# Mutations in a nanobody directed at a Halovivax DUF7529 protein

The target is a DUF7529 family protein from Halovivax, and the sequence used may represent one domain of it. The site combines a helical surface with neighboring strand and loop residues. The binder is a 113-residue nanobody (VHH), numbered sequentially along its chain rather than by an antibody scheme.

Target sequence: MTTDRGPDDEPSADGGPDDSSPWAELLADAESIADEYRADGWTVERLRTRDVAPWRTDEEPAGDDAAGGFLTLVGDESFDEIEARVAEGTFASAEVYRRRVGDAVLAIAVELDAPTETAVVVPLYYRPEEARAALDAAGAAGELQVRVRPEGRDDWLTFVHDDPELFEPDDPR

Starting binder sequence: DVQLQASGGGSVQAGGSLRLSCVASQNIERFYGMGWYRQVPGSQRERVALIFRGLIAYAGSVEGRFTISRDNAKNSIYLQMNNLKPEDSAVYYCRAKNDNSYWGQGTQVTVSS

In silico complex, binder last:
């Protein structure tokens, strides 16, 4: 298994035609996860992520007002579809899948709303060293935020994760 | 005709460690999902740890304490459980998945305070 598409920048949802890249593999795995939920009768939207960046509200990691996580960028039409899909739900639970590839983490956040049986599958890609401040802020807050934004306008949705440690690449021993 | 044999349960004091093993009767590379679930009486079965293709997922309650691993040569998956707590007490089941879902028999883990 080889790839010539490295994570030299923030990931792109359209990783290109060289489908052996780690990002392409992650997108295929995300679709497989989505298919598992669909087989169980869930409505599932897989985010067409065009970019991912670590994000935090505060330059000084401190206190219970700190917030951190990831900002994901999607096309305007994809955002409208997601917004409509999640309108009736609270998305109070989530699952996090991850794999380390070199100095990067490939992750999938599965946002779940059991009452409406709706899931949003969010592919992510980050280098822990570039995400350190965001992850520290999320840890201090006791929650991690996955934000979704459209490219063409100033709007967003937020998914909250109660277990920010699931995004950490290193397990303490 | 897939058999999964789970073992390694037992009784330990809080803070202790156990390692669960699950041996498959067939080559585990044929499954795209393998993992551990747990159940206490009267509750739904809870996913603890999963290897799905090349990805790993943990329940938030066990992150940092439990490690799932796979050994293809031994047709086995493992769950290393460190810093065990009384709330980890349950029957643990291994699961393997392809087009079908296969479950092992449970192994009891009991953590005393």
């Amino acid at each position: 298994m080889t790839t010539d598409r490295g994570p030299d920048d923030e990931p792109s949802a359209d990783g290109g035609p060289d489908d052996s890249s780690p990002w392409a593999e992650l997108l295929a795995d995300a679709e497989s996860i989505a298919d598992e939920y669909r087989a169980d009768g869930w409505t599932v939207e897989r985010l067409r992520t065009r970019d991912v960046a670590p994000w935090r509200t505060d330059e000084e990691p401190a206190g219970d007002d700190a917030a951190g996580g990831f900002l994901t960028l999607v096309g305007d039409e994809s955002f409208d579809e997601i917004e409509a899909r999640v309108a009736e739900g609270t998305f109070a639970s989530a699952e996090v899948y991850r794999r380390r590839v070199g100095d990067a983490v490939l992750a999938i956040a599965v946002e779940l709303d059991a009452p409406t049986e709706t899931a949003v599958v969010v592919p992510l890609y980050y280098r822990p060293e570039e995400a350190r401040a965001a992850l520290d802020a999320a840890g201090a807050a006791g929650e991690l935020q996955v934000r979704v934004r459209p490219e063409g306008r100033d709007d967003w949705l937020t998914f909250v994760h109660d277990d920010p440690e699931l995004f950490e690449p290193d397990d303490p021993r | 005709d897939v058999q999964l044999q789970a073992s390694g349960g037992g009784s330990v004091q809080a803070g202790g460690s156990l390692r669960l093993s699950c041996v498959a009767s067939q080559n585990i590379e044929r499954f795209y999902g393998m993992g551990w679930y747990r159940q206490v009486p009267g509750s739904q079965r809870e996913r603890v740890a999963l290897i799905f293709r090349g990805l790993i997922a943990y329940a938030g309650s066990v992150e940092g304490r439990f490690t799932i691993s796979r050994d293809n040569a031994k047709n086995s998956i493992y769950l290393q459980m460190n810093n065990l707590k009384p709330e980890d007490s349950a029957v643990y089941y291994c699961r393997a998945k392809n087009d079908n879902s296969y479950w092992g028999q449970g192994t009891q883990v009991t953590v005393s305070s």

All structures and outcomes here are computed, and no affinity has been measured. Each mutant is built on the running best, initially the starting binder, and compared with it.

## 1. Arg53 to Trp

Binder Arg53, in CDR2, forms a salt bridge with target Asp29 and a hydrogen bond with target Ser32. The binder with Trp here should bind much less avidly than the running best. No reliable complex is modelled, plausibly because a bulky, uncharged ring suits this polar stretch of helix poorly.

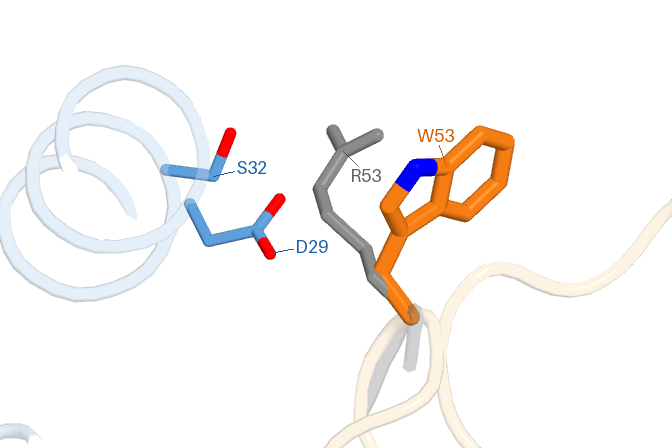
Arg53 to Trp, overlaid on the earlier pose near target Asp29 and Ser32, with the old side chain gray, the new one orange and target residues blue. Dashes in these pictures mark polar contacts in a single prediction; the description keeps to bonds found in a majority of the models.

## 2. Phe52 to Tyr and Arg53 to Asn

In CDR2, Phe52 rests against target Ser32, Ile33, Glu36 and Tyr97, while Arg53 engages target Asp29 and Ser32. Together, these mutations compromise the predicted affinity. Tyr52 keeps the ring contacts and adds a hydrogen bond to Glu36. Asn53 hydrogen-bonds to Asp29 but gives up the salt bridge and Ser32. Those losses may matter, although the pair does not isolate either mutation.

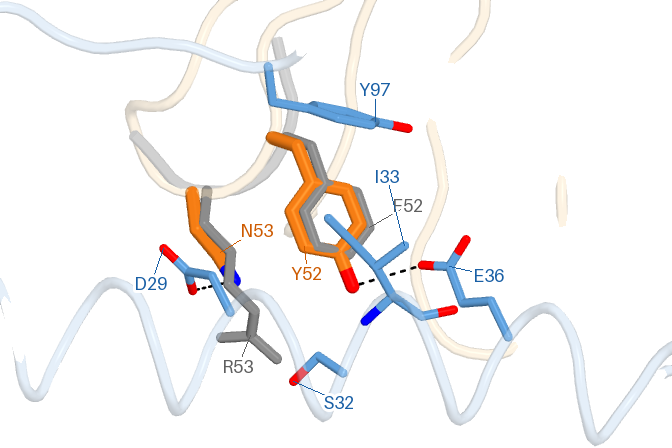
Phe52 to Tyr and Arg53 to Asn, with target Asp29, Ser32, Ile33, Glu36 and Tyr97.

## 3. Arg53 to His

His replaces the arginine that bonds to target Asp29 and Ser32. The mutation greatly loosens predicted binding. His53 still touches Asp29 but forms neither polar bond, suggesting that contact alone is insufficient here.

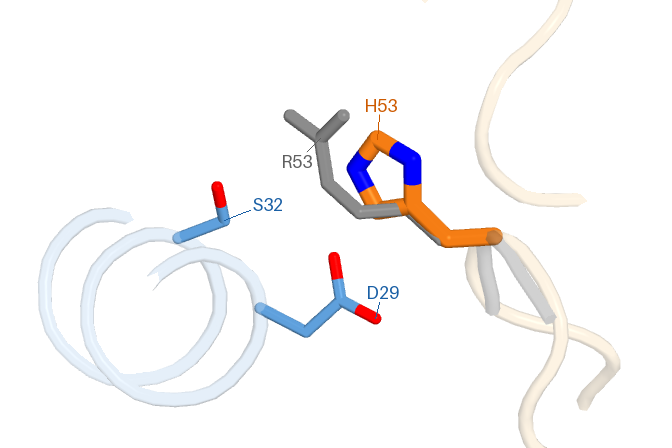
Arg53 to His, with target Asp29 and Ser32.

## 4. Met34 to Leu and Ala57 to Ser

Met34, in CDR1, has no persistent target contact, and Ala57, in CDR2, lies against target Tyr97. This mutant should bind more avidly than the running best, and both mutations are carried forward.

Ser57 retains the Tyr97 contact and hydrogen-bonds to the backbone of target Val96, while Leu34 makes no lasting contact. Binder Arg47 gains close contact with target Glu95 but loses its hydrogen bond to Tyr97. A small hydroxyl satisfying the strand backbone is a plausible explanation, though Leu34 could contribute indirectly.

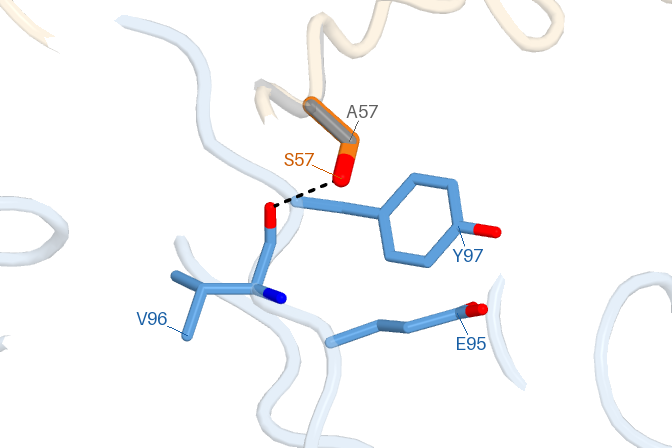
Ala57 to Ser, with target Glu95, Val96 and Tyr97.

## 5. Arg53 to Pro and Tyr58 to Leu

Arg53 contacts target Asp29 and Ser32, whereas Tyr58, also in CDR2, only grazes target Val96, Arg98 and Leu166. The double mutant has a severely compromised predicted affinity, and its placement is uncertain. Proline cannot donate a hydrogen bond and may distort the loop, but loss of the Tyr58 ring could also be responsible.

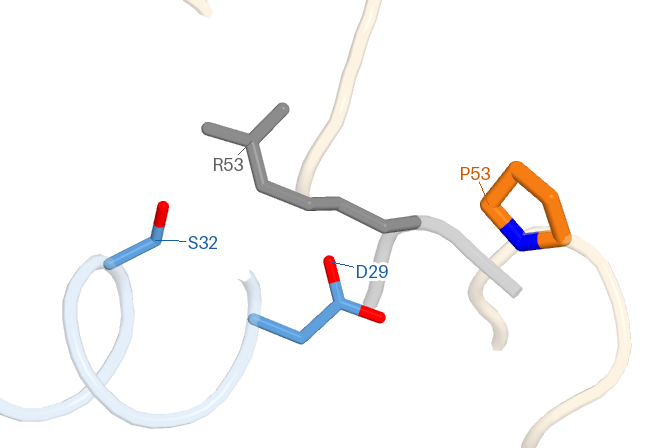
Arg53 to Pro, overlaid on the earlier pose near target Asp29 and Ser32.

## 6. Gly54 to Glu

Gly54, in CDR2, makes only glancing contact with target Arg99. Engineered into the running best, the mutation tightens predicted binding and is retained.

Glu54 lies against Arg99, probably supplying both contact surface and a complementary charge, although no salt bridge is modelled. Nearby, binder Phe52 gains contact with target Asp29, while binder Arg53 no longer nestles against it.

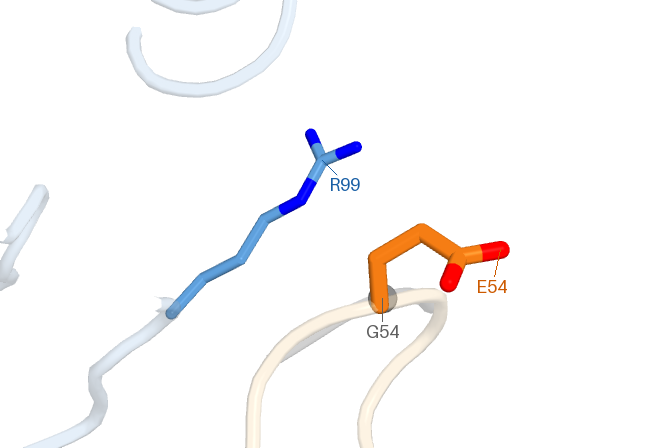
Gly54 to Glu, with target Arg99.

## 7. Phe52 to Gln

Phe52 now touches target Asp29, Ser32, Ile33 and Tyr97. The binder with Gln here is expected to bind far less avidly than the running best. No dependable pose emerges. A flexible amide probably cannot replace the nonpolar surface that bridges Ile33 on the helix and Tyr97 on the strand.

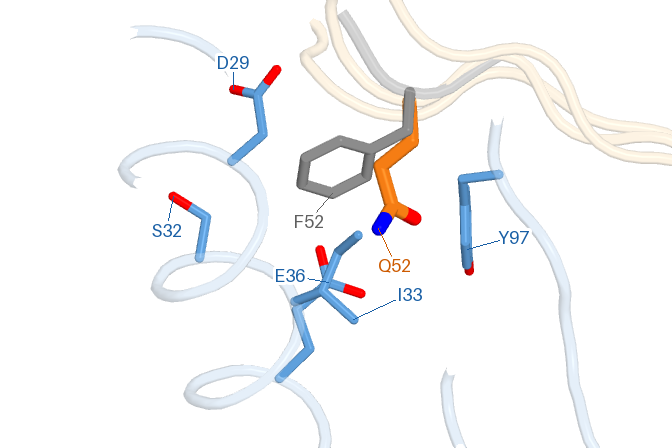
Phe52 to Gln, overlaid on the earlier pose near target Asp29, Ser32, Ile33, Glu36 and Tyr97.

## 8. Phe52 to Tyr

This mutation adds a hydroxyl to the ring lying between the target helix and Tyr97. Predicted affinity is essentially conserved, and Phe52 stays. Tyr52 keeps contact with target Ile33 and Tyr97 and hydrogen-bonds to target Ser32 and Glu36. The new bonds may merely repay the cost of stripping water from these polar groups.

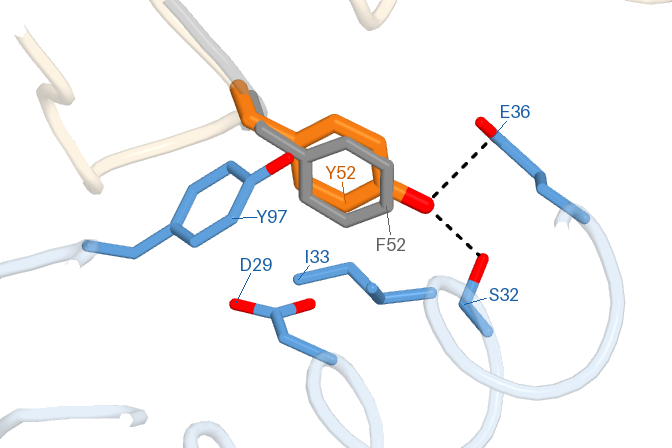
Phe52 to Tyr, with target Asp29, Ser32, Ile33, Glu36 and Tyr97.

## 9. Arg53 to Asn

In the running best, the only steady contact of Arg53 is its salt bridge to target Asp29. The mutation tightens predicted binding and is carried forward.

Asn53 sits against Asp29 and hydrogen-bonds to it, while binder Lys97, in CDR3, loses close contact with target Glu36. A compact amide may fit better now that arginine has shed its other contacts. Mutant 2 also contains Asn53, but with Tyr52 and without Leu34, Glu54 or Ser57, so the benefit appears to depend on context.

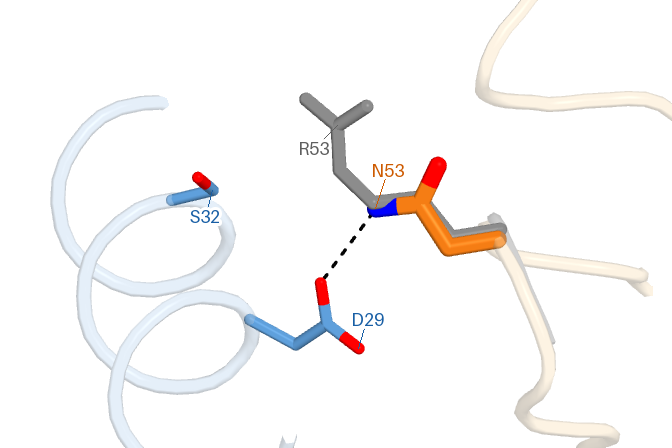
Arg53 to Asn, with target Asp29 and Ser32.

## 10. Glu29 to Ser

Binder Glu29, in CDR1, has no sustained contact with the target. The mutant should bind about as avidly as the running best and is not retained. Ser29 likewise stays clear of the target, which probably explains the indifference. Close contact with target Glu36 passes from binder Tyr32 to binder Lys97.

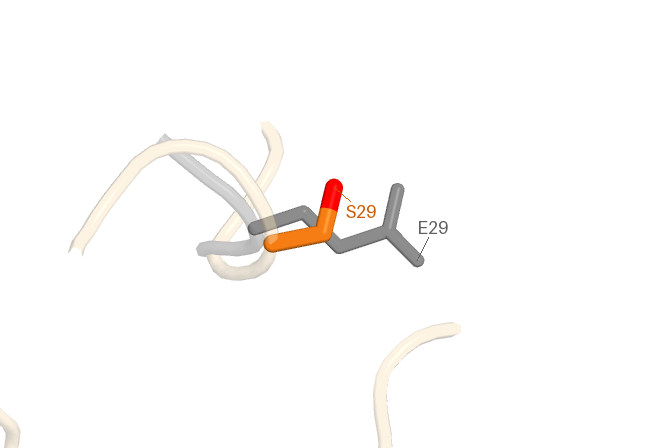
Glu29 to Ser, with no target residue near enough to draw.

## 11. Phe52 to Leu and Tyr58 to Asp

Phe52 contacts target Asp29, Ser32, Ile33 and Tyr97, and Tyr58 brushes target Val96, Arg98 and Leu166. Introduced together, the mutations sharply reduce predicted affinity and leave no trustworthy pose. Removing two rings while adding a charge near nonpolar residues may be too disruptive, but the effects cannot be separated.

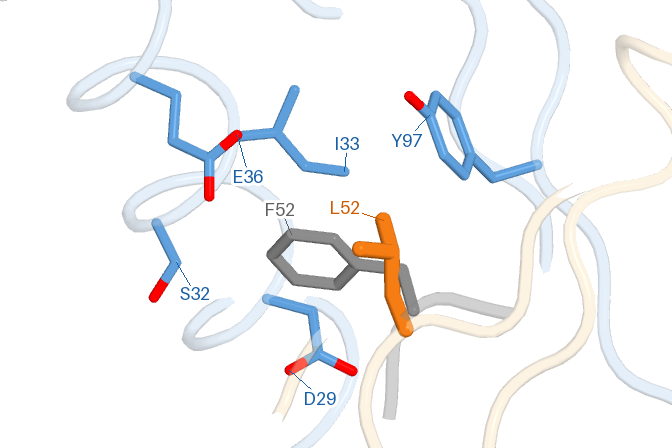
Phe52 to Leu, overlaid on the earlier pose near target Asp29, Ser32, Ile33, Glu36 and Tyr97.

## 12. Phe52 to Tyr

Tyr again replaces the ring spanning the target helix and Tyr97, now beside binder Asn53. The mutation roughly preserves predicted binding, and Phe52 stays. Tyr52 keeps all the earlier contacts and hydrogen-bonds to target Ser32 and Glu36, again without evident benefit. The pair that fares poorly in mutant 2 is thus tolerated in this background.

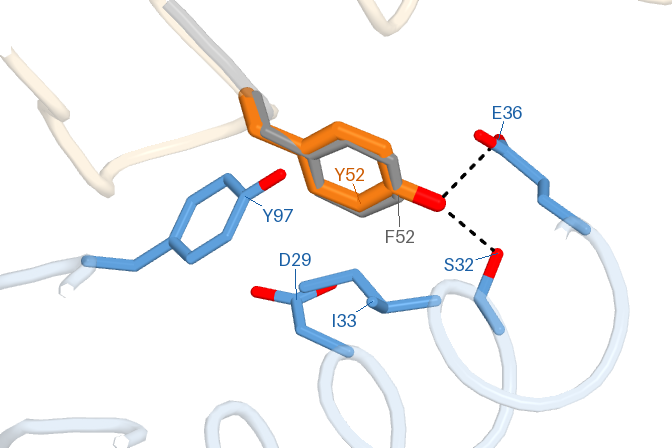
Phe52 to Tyr in the Asn53 background, with target Asp29, Ser32, Ile33, Glu36 and Tyr97.

## 13. Leu50 to Ile and Phe52 to Leu

Both CDR2 residues lean on target Tyr97, and Phe52 also reaches target Asp29, Ser32 and Ile33. The mutant should bind about as avidly as the running best, which is unchanged.

Ile50 keeps Tyr97, and Leu52 loses only Ser32. Binder Leu55 gains target Ile108. At target Glu36, binder Tyr32 lets go, while binder Arg95 forms a salt bridge and binder Lys97 moves into contact. An aliphatic side chain can apparently serve at position 52, perhaps helped by Ile50 or these rearrangements.

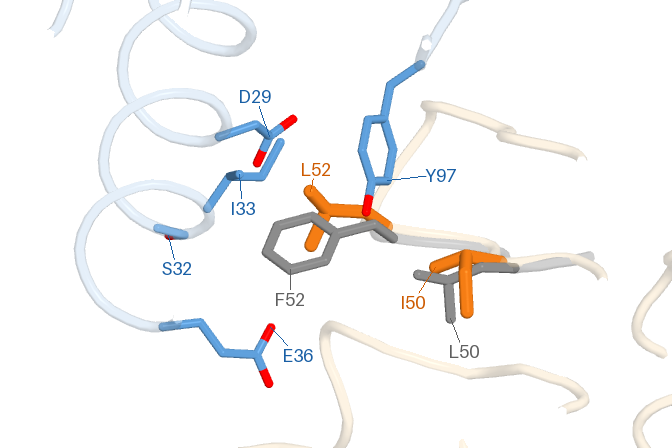
Leu50 to Ile and Phe52 to Leu, with target Asp29, Ser32, Ile33, Glu36 and Tyr97.

## 14. Phe52 to Leu and Asn53 to Ser

Phe52 bridges the target helix and Tyr97, and Asn53 hydrogen-bonds to target Asp29. The pair gives a greatly compromised predicted affinity, with no well-defined complex. Serine may be too short to hold Asp29. However, Leu52 is tolerated only in the mutant carrying Ile50, so it may share the blame.

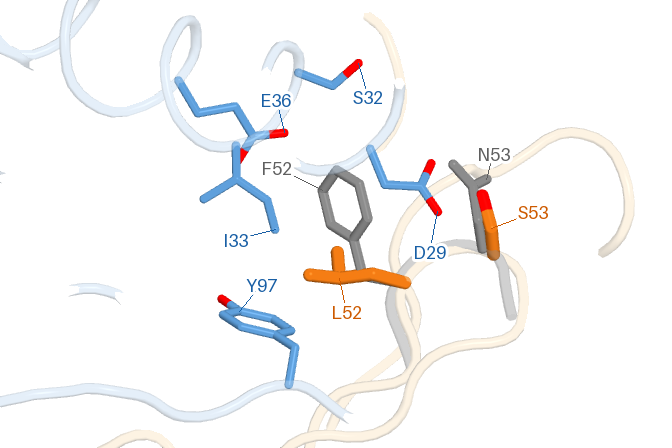
Phe52 to Leu and Asn53 to Ser, overlaid on the earlier pose near target Asp29, Ser32, Ile33, Glu36 and Tyr97.

## 15. Leu55 to Gln

Leu55, in CDR2, fits among target Leu26, Asp29, Tyr97, Arg98 and Arg99. The mutation drastically loosens predicted binding, and the binder cannot be placed reliably. This niche between helix and strand probably needs a hydrophobic occupant and penalizes a buried amide.

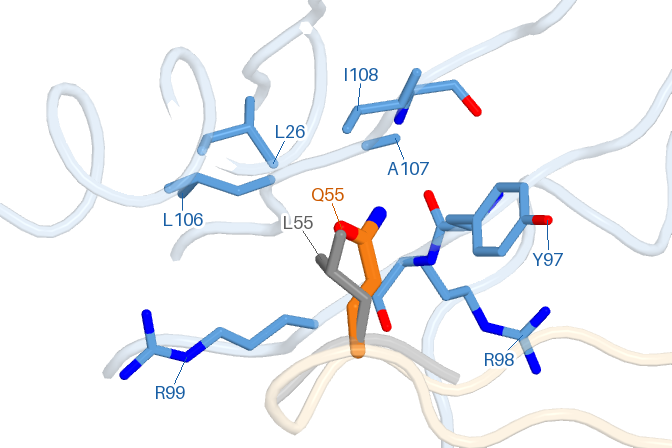
Leu55 to Gln, overlaid on the earlier pose near target Leu26, Tyr97, Arg98, Arg99, Leu106 and Ile108.

## The final design and what the predictions favor

The best design overall is mutant 9, which combines Met34 to Leu, Arg53 to Asn, Gly54 to Glu and Ala57 to Ser. It is predicted to bind far better than the starting binder, with a confidently modelled interface.

Final binder sequence: DVQLQASGGGSVQAGGSLRLSCVASQNIERFYGLGWYRQVPGSQRERVALIFNELISYAGSVEGRFTISRDNAKNSIYLQMNNLKPEDSAVYYCRAKNDNSYWGQGTQVTVSS

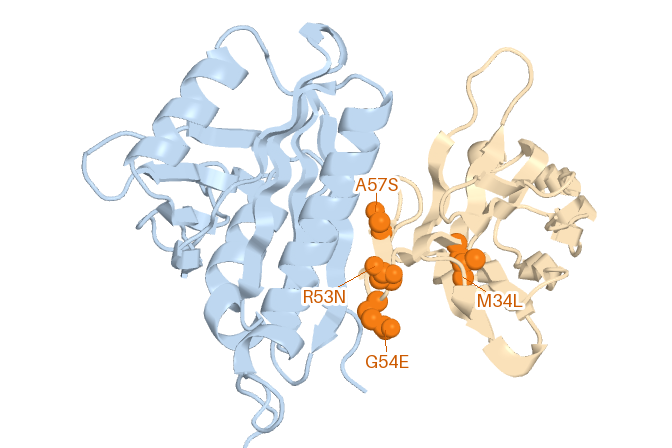
The final complex, with the target pale blue, the binder pale orange and side chains that differ from the start as orange spheres.

CDR2 carries most of the interface. The predictions favor hydrophobic side chains at binder positions 50, 52 and 55, gathered around target Tyr97, with Phe or Tyr serving equally at 52 and Leu at 55. Around this core they favor Asn53 bonding to target Asp29 in the final context, Glu54 beside target Arg99, and Ser57, tested only with Leu34, bonding to the target Val96 backbone.

Several supporting contacts persist but are not tested by mutation. Binder Ile56 pairs backbone to backbone with target Arg98, and binder Tyr32 hydrogen-bonds to target Glu36. Framework residues Arg47 and Glu63 form salt bridges with target Glu95 and Arg98, respectively, although Glu63 also lies near the like charge of target Asp170.

The predictions disfavor Gln at binder positions 52 and 55, and Trp or His at 53. Pro or Ser at 53 and Leu or Asp at 58 also warrant caution, though each appears only in a double mutant.